# Shaping an antibody Fv against ribonuclease VapC24

The target, ribonuclease VapC24 from Mycobacterium tuberculosis: MLSIDTNILLYAQNRDCPEHDAAAAFLVECAGRADVAVCELVLMELYQLLRNPTVVTRPLEGPEAAEVCQTFRRNRRWALLENAPVMNEVWVLAATPRIARRRLFDARLALTLRHHGVDEFATRNINGFTDFGFSRVWDPITSDG

The starting Fv, numbered sequentially along each chain: VH: QVQLQESGPGLVKPSETLSLTCTVSGFSISDYAWHWVRQAPGKGLEWLGVITFNGITFYNTPFTSRLTISVDTSKNQFSLKLSSVTAADTAVYYCARLPIYSDTHWGQGTLVTVSS VL: EIVLTQSPDFQSVTPKEKVTITCRASQSVNSRLHWYQQKPDQSPKLLIKHASTLESGIPSRFSGSGSGTDFTLTINSLEAEDAATYYCQQLYSLPYTFGQGTKLEIK

The predicted pose of the binder on its target:
Amino acid sequence: MLSIDTNILLYAQNRDCPEHDAAAAFLVECAGRADVAVCELVLMELYQLLRNPTVVTRPLEGPEAAEVCQTFRRNRRWALLENAPVMNEVWVLAATPRIARRRLFDARLALTLRHHGVDEFATRNINGFTDFGFSRVWDPITSDG
Amino acid sequence: QVQLQESGPGLVKPSETLSLTCTVSGFSISDYAWHWVRQAPGKGLEWLGVITFNGITFYNTPFTSRLTISVDTSKNQFSLKLSSVTAADTAVYYCARLPIYSDTHWGQGTLVTVSS
Amino acid sequence: EIVLTQSPDFQSVTPKEKVTITCRASQSVNSRLHWYQQKPDQSPKLLIKHASTLESGIPSRFSGSGSGTDFTLTINSLEAEDAATYYCQQLYSLPYTFGQGTKLEIK
């Protein structure tokens, strides 16, 4: 089962970035698959980024950003993943000396995905996700997977 | 077995709207992305656009102002409308499913002639 | 948009010879490239998917290779039935684009 990170979804929605056309093509390909899952953690982050003028040149208003997220949630072929009981593992990781602050959020997402049986993950941030037991972590913009 | 079949008028007058429908069997139209491709007589293939499972469309740049792709899930069909046509829009029109990692599926094609 | 340039545009070939058709992309498409055969009054027929994977039911004399910007379709022993026009298509970036085509004729 494949899941898709926020950065890919954001590029597919943001026509002002150079990655848009390739990310959109990847999302079109995923539309033809029945083994895709979307995590609510990813959609909540997407909502925030679409509204953030430091991230996107043309930020969306709340209703518009919510509609983008709801579009992904309405796909009847894709699994919609909620949270998972992984926070004990996240807090064990949090005690790692010199851990980067963003690492905890990546870990929560990765562990949540793994709990739900996701084994392949498409992301621009390969290094953030390689240590969580995915069979494949790849950047669909720069490689075929 | 997946089958795609184009239908619609074979003759359209200049300045009018070209309208085609693709009927899909073997797949649910809501489960995939669906494409339109055309080929002018004696010319190469030209991708027109795509509609995704959730109704999002992408159109090739020359067609962004004239092209509309839509889906009718109750009939398992998707459609193309191309407005303000000229003789340059005379072509065989194909509907298609174009995945990267599995077989592609193409309709038989339908010739649309734009003529007075 | 990604331009695909095929070479040659046209080739007249003797049966049993090896034929090589190239497709060059204006920027990397990774391996997201298909090869099609099209005969007159027919829809395109997929030969090679994802640069090098032979489609089911296609004769083994057809093969594809390459990645990034340079791709090759090879017919290792041309048959009379292989007279057709051949197209590459990239599926890396929207809009999807096709090469201009390569027409093969039999001598």
């Amino acid at each position: 089962m494949l899941s898709i990170d926020t950065n890919i979804l954001l590029y597919a929605q943001n026509r002002d970035c150079p990655e848009h056309d390739a990310a959109a093509a990847f999302l079109v390909e995923c539309a033809g698959r029945a083994d895709v899952a979307v995590c609510e953690l990813v959609l909540m982050e997407l909502y925030q980024l679409l509204r953030n003028p430091t991230v996107v040149t043309r930020p969306l208003e709340g209703p518009e950003a919510a509609e983008v997220c709801q579009t992904f949630r309405r796909n009847r072929r894709w699994a919609l993943l909620e949270n998972a009981p992984v926070m004990n593992e996240v807090w064990v990781l949090a005690a790692t000396p010199r851990i980067a602050r963003r690492r905890l959020f990546d870990a929560r997402l990765a562990l949540t995905l793994r709990h739900h049986g996701v084994d392949e993950f498409a992301t621009r941030n390969i290094n953030g996700f390689t240590d969580f037991g995915f069979s494949r972590v790849w950047d669909p913009i720069t490689s075929d997977g | 077995q997946v089958q795609l079949q184009e239908s619609g008028p074979g003759l359209v007058k200049p300045s009018e709207t070209l309208s085609l429908t693709c009927t899909v069997s073997g797949f649910s139209i809501s489960d995939y992305a669906w494409h339109w491709v055309r080929q002018a007589p004696g010319k190469g293939l030209e991708w027109l656009g795509v509609i995704t499972f959730n109704g999002i469309t992408f159109y090739n740049t020359p067609f962004t102002s004239r092209l509309t792709i839509s889906v009718d899930t109750s009939k398992n069909q998707f459609s193309l409308k191309l407005s303000s046509v000229t003789a340059a829009d005379t072509a065989v029109y194909y509907c298609a499913r174009l995945p990267i990692y599995s077989d592609t599926h193409w309709g038989q094609g339908t010739l649309v002639t734009v003529s007075s | 948009e990604i331009v695909l340039t095929q070479s040659p545009d046209f080739q007249s070939v003797t049966p049993k010879e090896k034929v090589t058709i190239t497709c060059r992309a204006s920027q990397s498409v990774n391996s997201r490239l298909h090869w099609y055969q099209q005969k007159p009054d027919q829809s395109p027929k997929l030969l090679i998917k994802h640069a090098s994977t032979l489609e089911s039911g296609i004769p083994s004399r057809f093969s594809g290779s390459g990645s990034g910007t340079d791709f090759t379709l090879t017919i290792n022993s041309l048959e009379a039935e292989d007279a057709a026009t051949y197209y590459c298509q990239q599926l890396y970036s929207l809009p999807y684009t096709f090469g201009q085509g390569t027409k093969l004729e039999i001598k």

Every structure and binding outcome here is predicted from modelled complexes, and none is measured.

## The target's tail and the helix around Val28

Would tyrosine in place of heavy Phe58 and leucine in place of light Asn30 strengthen the grip? The phenylalanine rests on target His20, Ala24 and Val28, the asparagine on target Ser143 and Asp144.

Yes, predicted binding is far stronger, and this variant becomes the parent for further edits. The leucine also reaches target Thr142, while the tyrosine gives up target His20. Broader nonpolar cover of the tail may help, though neither edit is tested alone.

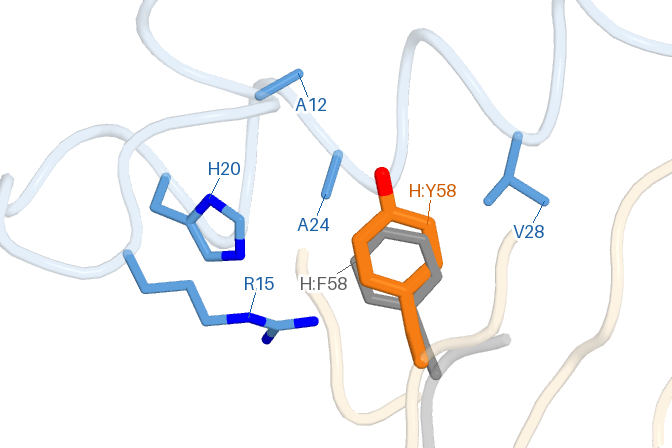
Tyrosine (orange) in place of heavy Phe58 (gray), with target His20, Ala24 and Val28 (blue). Throughout, dashed lines are the polar contacts of just the one model drawn; a bond that most other predictions lack is treated as absent in the text.

Is binding enhanced by phenylalanine in place of heavy Ile56 and arginine in place of heavy Tyr101? The old residues lie against target Thr71 and Glu29, respectively.

Yes, it is slightly enhanced in the prediction, and both edits carry forward. The arginine hydrogen-bonds to the backbone of target Asp144, the phenylalanine grazes target Ala24, and heavy Tyr58 gains a hydrogen bond to target Asp21. A positive side chain plausibly suits the acidic tail.

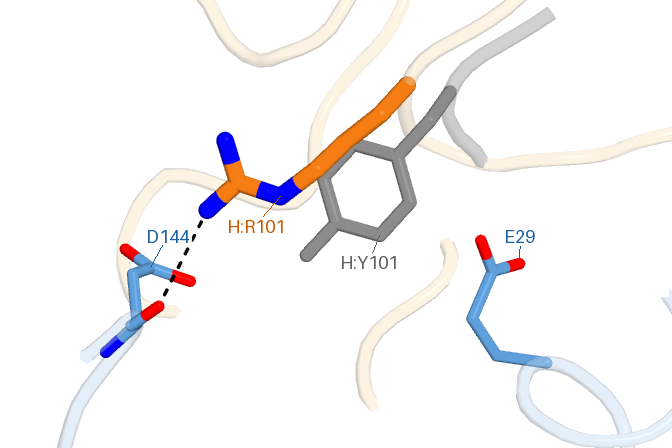
Arginine in place of heavy Tyr101, with target Glu29 and Asp144.

## Around target Arg77 and Glu29

Should glutamate in place of heavy Asp31 and leucine in place of heavy Val50 be avoided? The aspartate leans on target Arg77 and hydrogen-bonds to it through its own backbone; the valine touches target Val28.

Not necessarily; the pair is predicted to be neutral, and the parent stays. Both new residues keep those contacts, as might be expected of longer side chains with the same chemistry.

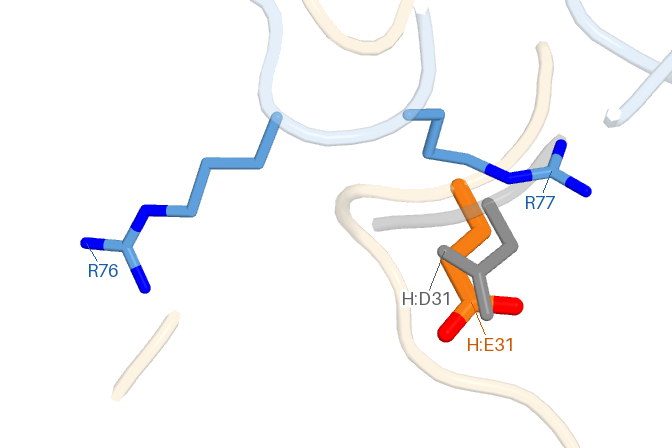
Glutamate in place of heavy Asp31, with target Arg76 and Arg77.

Is alanine in place of heavy Pro99, with serine in place of heavy Arg101, a gain, a loss or neutral? The proline skims target Glu29, and the arginine bonds to the backbone of target Asp144.

Neutral, as computed, so the parent stands. The alanine remains peripheral, while the serine hydrogen-bonds to target Glu29. One polar attachment seems to substitute for another.

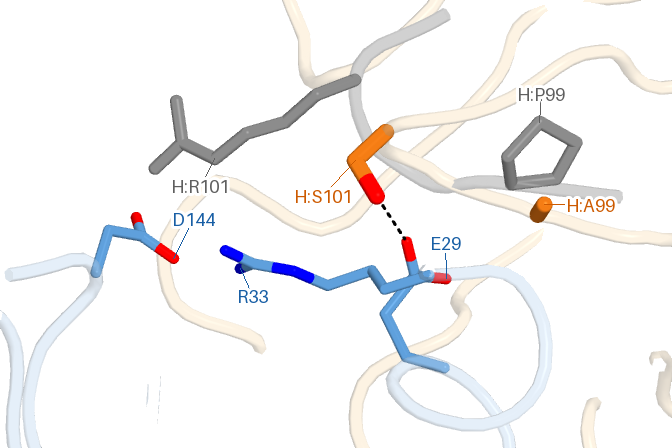
Serine in place of heavy Arg101 and alanine in place of heavy Pro99, with target Glu29, Arg33 and Asp144.

Could you say whether glutamine in place of both heavy Asp31 and light Leu30 is favourable? The aspartate meets target Arg77, and the leucine covers target Thr142 through Asp144.

No, it is predicted to be unfavourable and is dropped. Heavy Gln31 preserves the old contacts. Light Gln30 hydrogen-bonds to the tail's backbone but leaves target Thr142, and light Ser31 and Arg32 lose bonds to the tail. The new polar contacts may not repay what they displace.

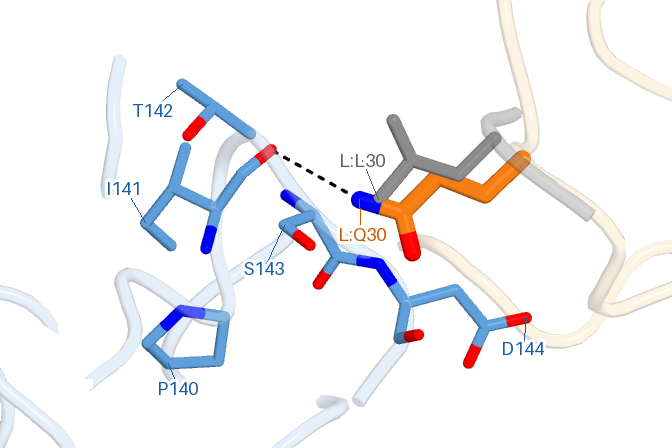
Glutamine in place of light Leu30, with target Pro140 through Asp144.

Would tyrosine in place of heavy Ser30 and leucine in place of heavy Ala33 mature affinity? The serine brushes target Arg76 and Arg77, the alanine target Val28 and Ala31.

No, computed affinity erodes sharply, and the parent is kept. The tyrosine hydrogen-bonds to target Arg74 and Arg76, and the leucine meets target Gly32. However, heavy Asp31 loses its bond to target Arg77, and heavy Arg97 and Arg101 approach target arginines. Added bulk may shift the loops into charge repulsion.

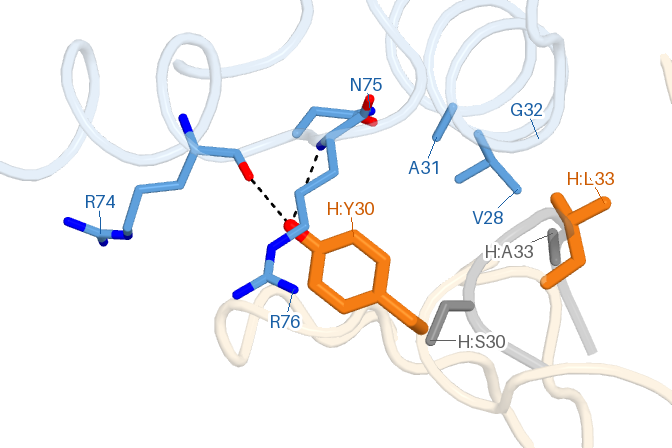
Tyrosine in place of heavy Ser30 and leucine in place of heavy Ala33, with target Gly32, Arg74 and Arg76.

## Around target Asp144 and Asp21

Would serine in place of light Leu30, tyrosine in place of light Arg32 and isoleucine in place of light Leu94 tighten the grip? Light Leu30 covers the tail, the arginine forms a salt bridge with target Asp144, and light Leu94 contacts target Asp21, Ala24 and Ala25.

No, the modelled grip is far weaker, and none is retained. The isoleucine keeps its predecessor's contacts. Serine and tyrosine both hydrogen-bond to target Asp144, but the salt bridge disappears, as do light Ser31's bonds. Neutral hydroxyls probably replace the charge pair poorly.

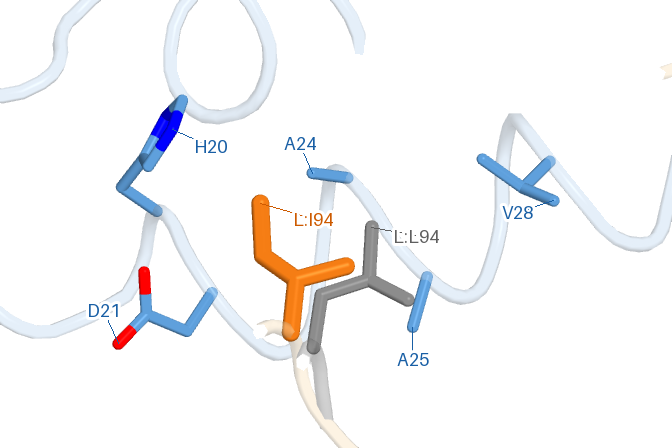
Isoleucine in place of light Leu94, with target Asp21, Ala24 and Ala25.

Is binding enhanced by isoleucine in place of heavy Asp31, methionine in place of light Arg32 and tryptophan in place of light Ser93? The aspartate touches target Arg77, the arginine holds target Asp144 and the tail's backbone, and the serine grazes target Asp21, Ala22 and Ala25.

No, predicted binding is greatly diminished, and the parent remains. The isoleucine still touches target Arg77 and the tryptophan hydrogen-bonds to target Asp21, but the methionine scarcely reaches target Asp144. Losing the arginine's hold is again a likely contributor.

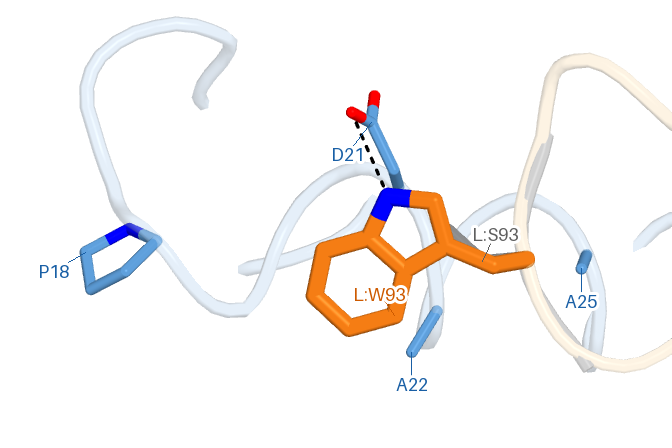
Tryptophan in place of light Ser93, with target Asp21, Ala22 and Ala25.

Should one avoid tryptophan in place of heavy Thr52, phenylalanine in place of light Leu30 and leucine in place of light Tyr92? The threonine meets target Val28, light Leu30 covers the tail, and the tyrosine links target Ala22 with the backbone of target Ile141.

Yes, predicted binding drops steeply, and the set is discarded. Both new rings find packing, but light Leu92 cannot make the tyrosine's hydrogen bond, and heavy-chain backbone bonds to target Arg77 and Glu29 vanish. The larger rings may also unsettle the fit.

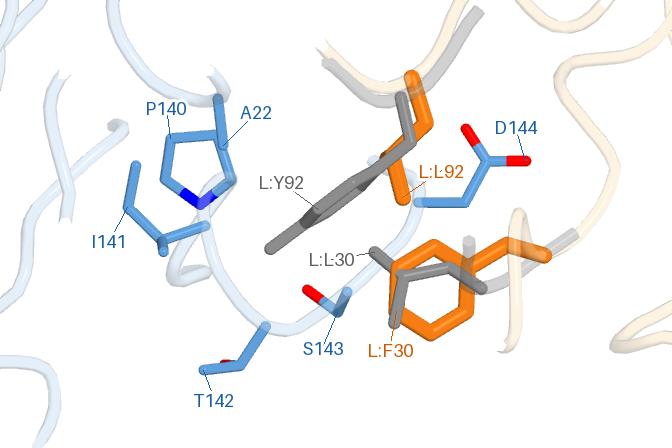
Phenylalanine in place of light Leu30 and leucine in place of light Tyr92, with target Ala22 and Pro140 through Asp144.

Does lysine in place of heavy Pro99, with histidine in place of light Ser31, count as gain, loss or neutral? The proline lightly touches target Glu29, and the serine hydrogen-bonds to target Asp144.

Neutral by prediction, leaving the parent unchanged. The lysine bonds to the backbone of target Glu29 and Ala31, and the histidine preserves the serine's bonds. Losses elsewhere, including heavy Asp31's bond to target Arg77, may offset the additions.

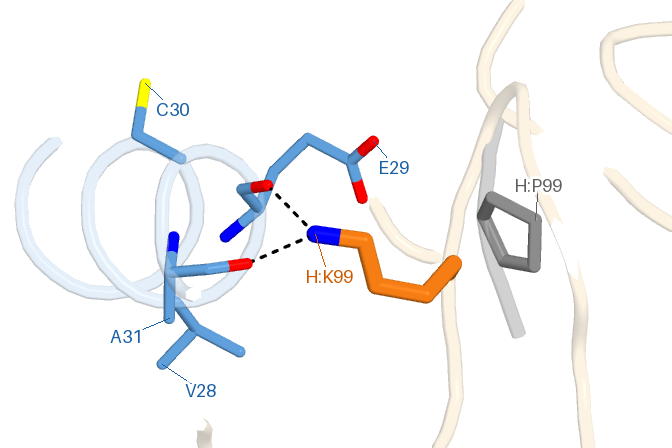
Lysine in place of heavy Pro99, with target Val28 through Ala31.

Could you say whether tyrosine in place of heavy Leu98, aspartate in place of light Ser31 and phenylalanine in place of light Ser93 favour binding? The leucine skims target Glu29, light Ser31 bonds to target Asp144, and light Ser93 sits loosely by target Asp21.

No, the variant is computed to be strongly unfavourable and is set aside. The phenylalanine rests on target Asp21 and Ala22, but the tyrosine finds no lasting partner. The aspartate trades hydrogen bonds for a negative charge beside target Asp144, which probably repels it.

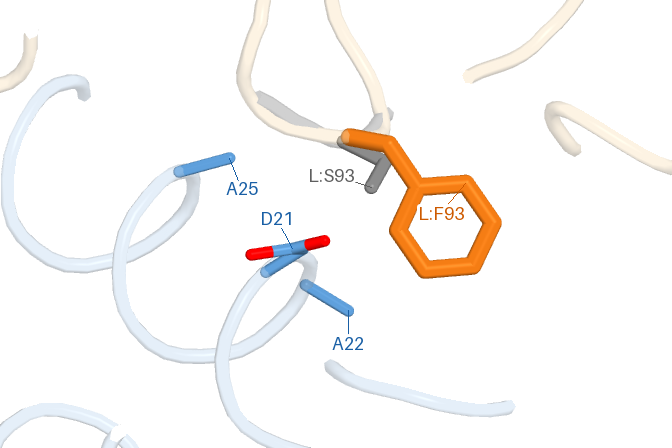
Phenylalanine in place of light Ser93, with target Asp21, Ala22 and Ala25.

Would leucine in place of heavy Phe53 and asparagine in place of light Leu30 be affinity-maturing? The phenylalanine nestles against target Ala31, Asn75 and Trp78, while light Leu30 spans target Thr142 through Asp144.

No, expected affinity erodes, so the parent stays. Heavy Leu53 makes no stable contact, and the asparagine touches only target Ser143. Reduced packing at either site could explain the decline.

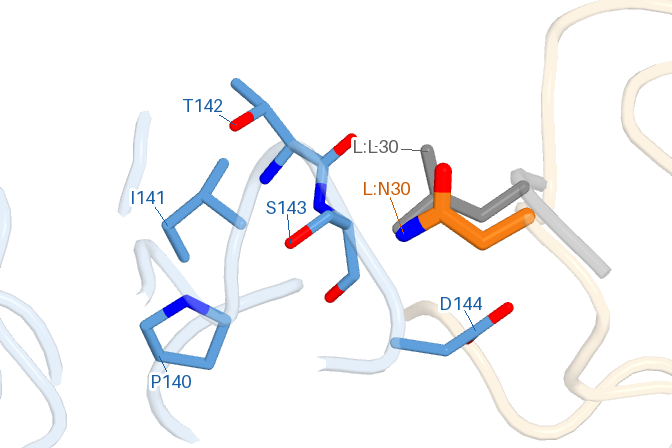
Asparagine in place of light Leu30, with target Pro140 through Asp144.

## Light CDR3 and heavy CDR1

Would asparagine in place of heavy Tyr32, leucine in place of heavy Ile100 and alanine in place of light Ser93 strengthen the grip? The tyrosine lies on target Gly32, the isoleucine holds target Glu29, and the serine grazes target Asp21, Ala22 and Ala25.

Yes, predicted binding strengthens slightly, making this variant the parent. The alanine settles against target Asp21, the leucine keeps the packing and backbone bond to target Glu29, and the asparagine makes only glancing contacts. A small methyl group may suit light position 93, but the contacts offer no clear explanation.

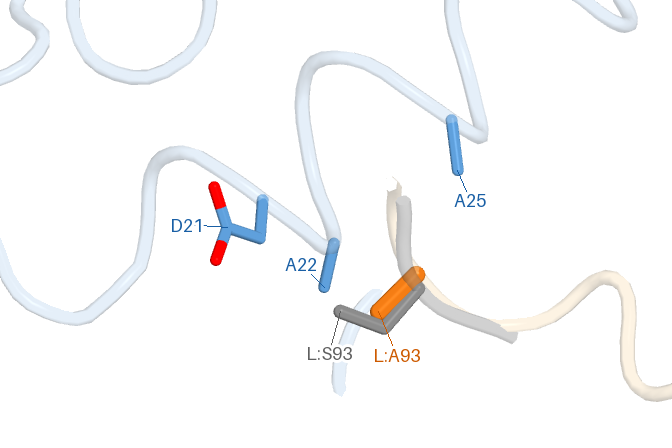
Alanine in place of light Ser93, with target Asp21, Ala22 and Ala25.

Is binding enhanced by glycine in place of heavy Asn54 and histidine in place of light Tyr92? The asparagine hydrogen-bonds to target Thr71; the tyrosine touches target Ala22 and bonds to the backbone of target Ile141.

No, it is essentially unaltered in the model, and the parent stands. Both hydrogen bonds go, but the histidine lies against target Ile141. A ring that reaches the tail may matter more than the bond itself.

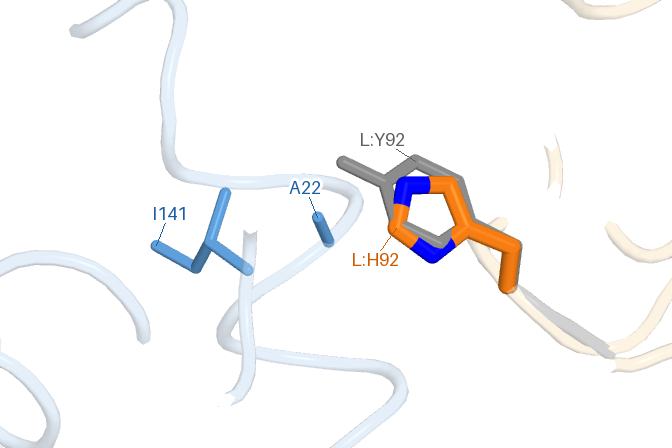
Histidine in place of light Tyr92, with target Ala22 and Ile141.

Should glutamate in place of heavy Ser30 and serine in place of light Tyr92 be avoided? Heavy Ser30 has no regular partner in this parent, while the tyrosine spans target Ala22 and Ile141.

Yes, modelled binding drops, and neither is kept. The glutamate only brushes target Arg76, and light Ser92 hardly reaches target Ala22 and Ala25. This again suggests that the ring matters, although heavy Asn54 also loses target Thr71.

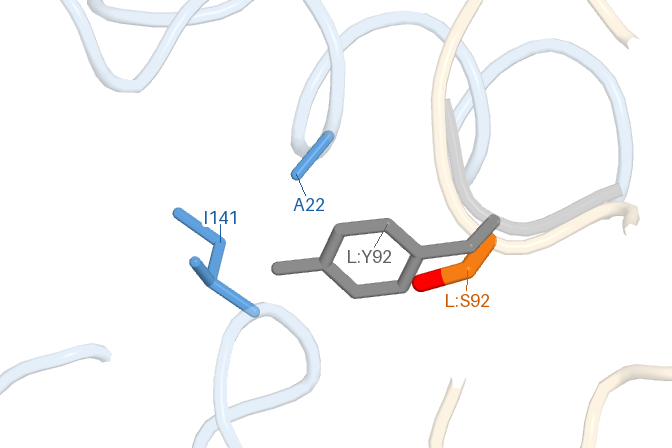
Serine in place of light Tyr92, with target Ala22 and Ile141.

Is tryptophan in place of heavy Asp31, with aspartate in place of light Leu94, a gain, a loss or neutral? Heavy Asp31 meets target Arg77; the leucine covers target Ala24 and Ala25 and shares a backbone hydrogen bond with target Asp21.

A predicted loss, so the parent remains. The tryptophan spreads over target Gly32 through Ala34 and touches target Arg77 without bonding to it. Light Asp94 keeps the backbone bond but leaves the alanines and brings like charge near target Asp21, probably a poor trade.

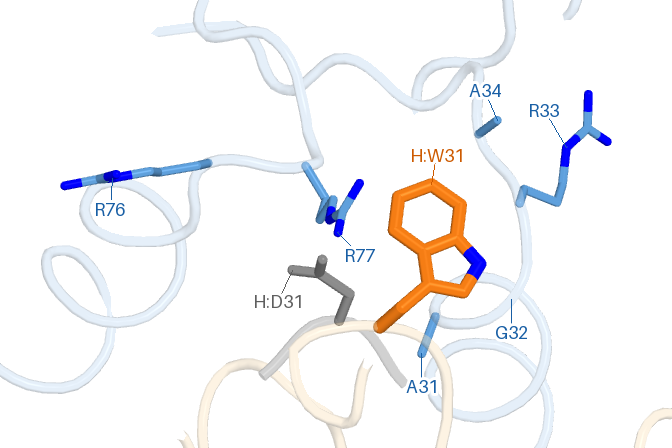
Tryptophan in place of heavy Asp31, with target Gly32, Arg33, Ala34 and Arg77.

## The whole interface

The best design carries heavy Asn32, Phe56, Tyr58, Leu100 and Arg101 with light Leu30 and Ala93. It is predicted to bind far better than the start, through a confidently modelled interface.

Its sequence: VH: QVQLQESGPGLVKPSETLSLTCTVSGFSISDNAWHWVRQAPGKGLEWLGVITFNGFTYYNTPFTSRLTISVDTSKNQFSLKLSSVTAADTAVYYCARLPLRSDTHWGQGTLVTVSS VL: EIVLTQSPDFQSVTPKEKVTITCRASQSVLSRLHWYQQKPDQSPKLLIKHASTLESGIPSRFSGSGSGTDFTLTINSLEAEDAATYYCQQLYALPYTFGQGTKLEIK

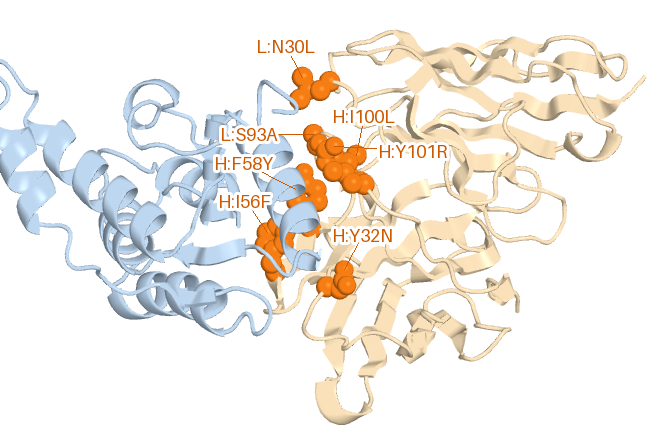
The final complex, with the target pale blue, the binder pale orange and side chains that differ from the start as orange spheres.

What does this target want from a binder? Because the edits come in groups, each preference is an inference. At the target's tail, the predictions favour leucine at light 30 for packing, a neutral hydrogen-bonding residue at light 31, and arginine at light 32 to pair with target Asp144. Along the helix, they favour a ring at light 92 that also reaches target Ile141, a small residue at light 93, and a nonpolar one at light 94 over target Ala24 and Ala25.

On the heavy chain, they favour an aromatic ring at 53, modest side chains at 50 and 52 against target Val28, and backbone bonds from 31 and 100 to target Arg77 and Glu29. Heavy 54, 99 and 101 appear more tolerant. The predictions discourage negative charge beside target Asp21 or Asp144, added bulk at heavy 30 and 33 together, and giving up the tail's packing or salt bridge merely to add hydrogen bonds.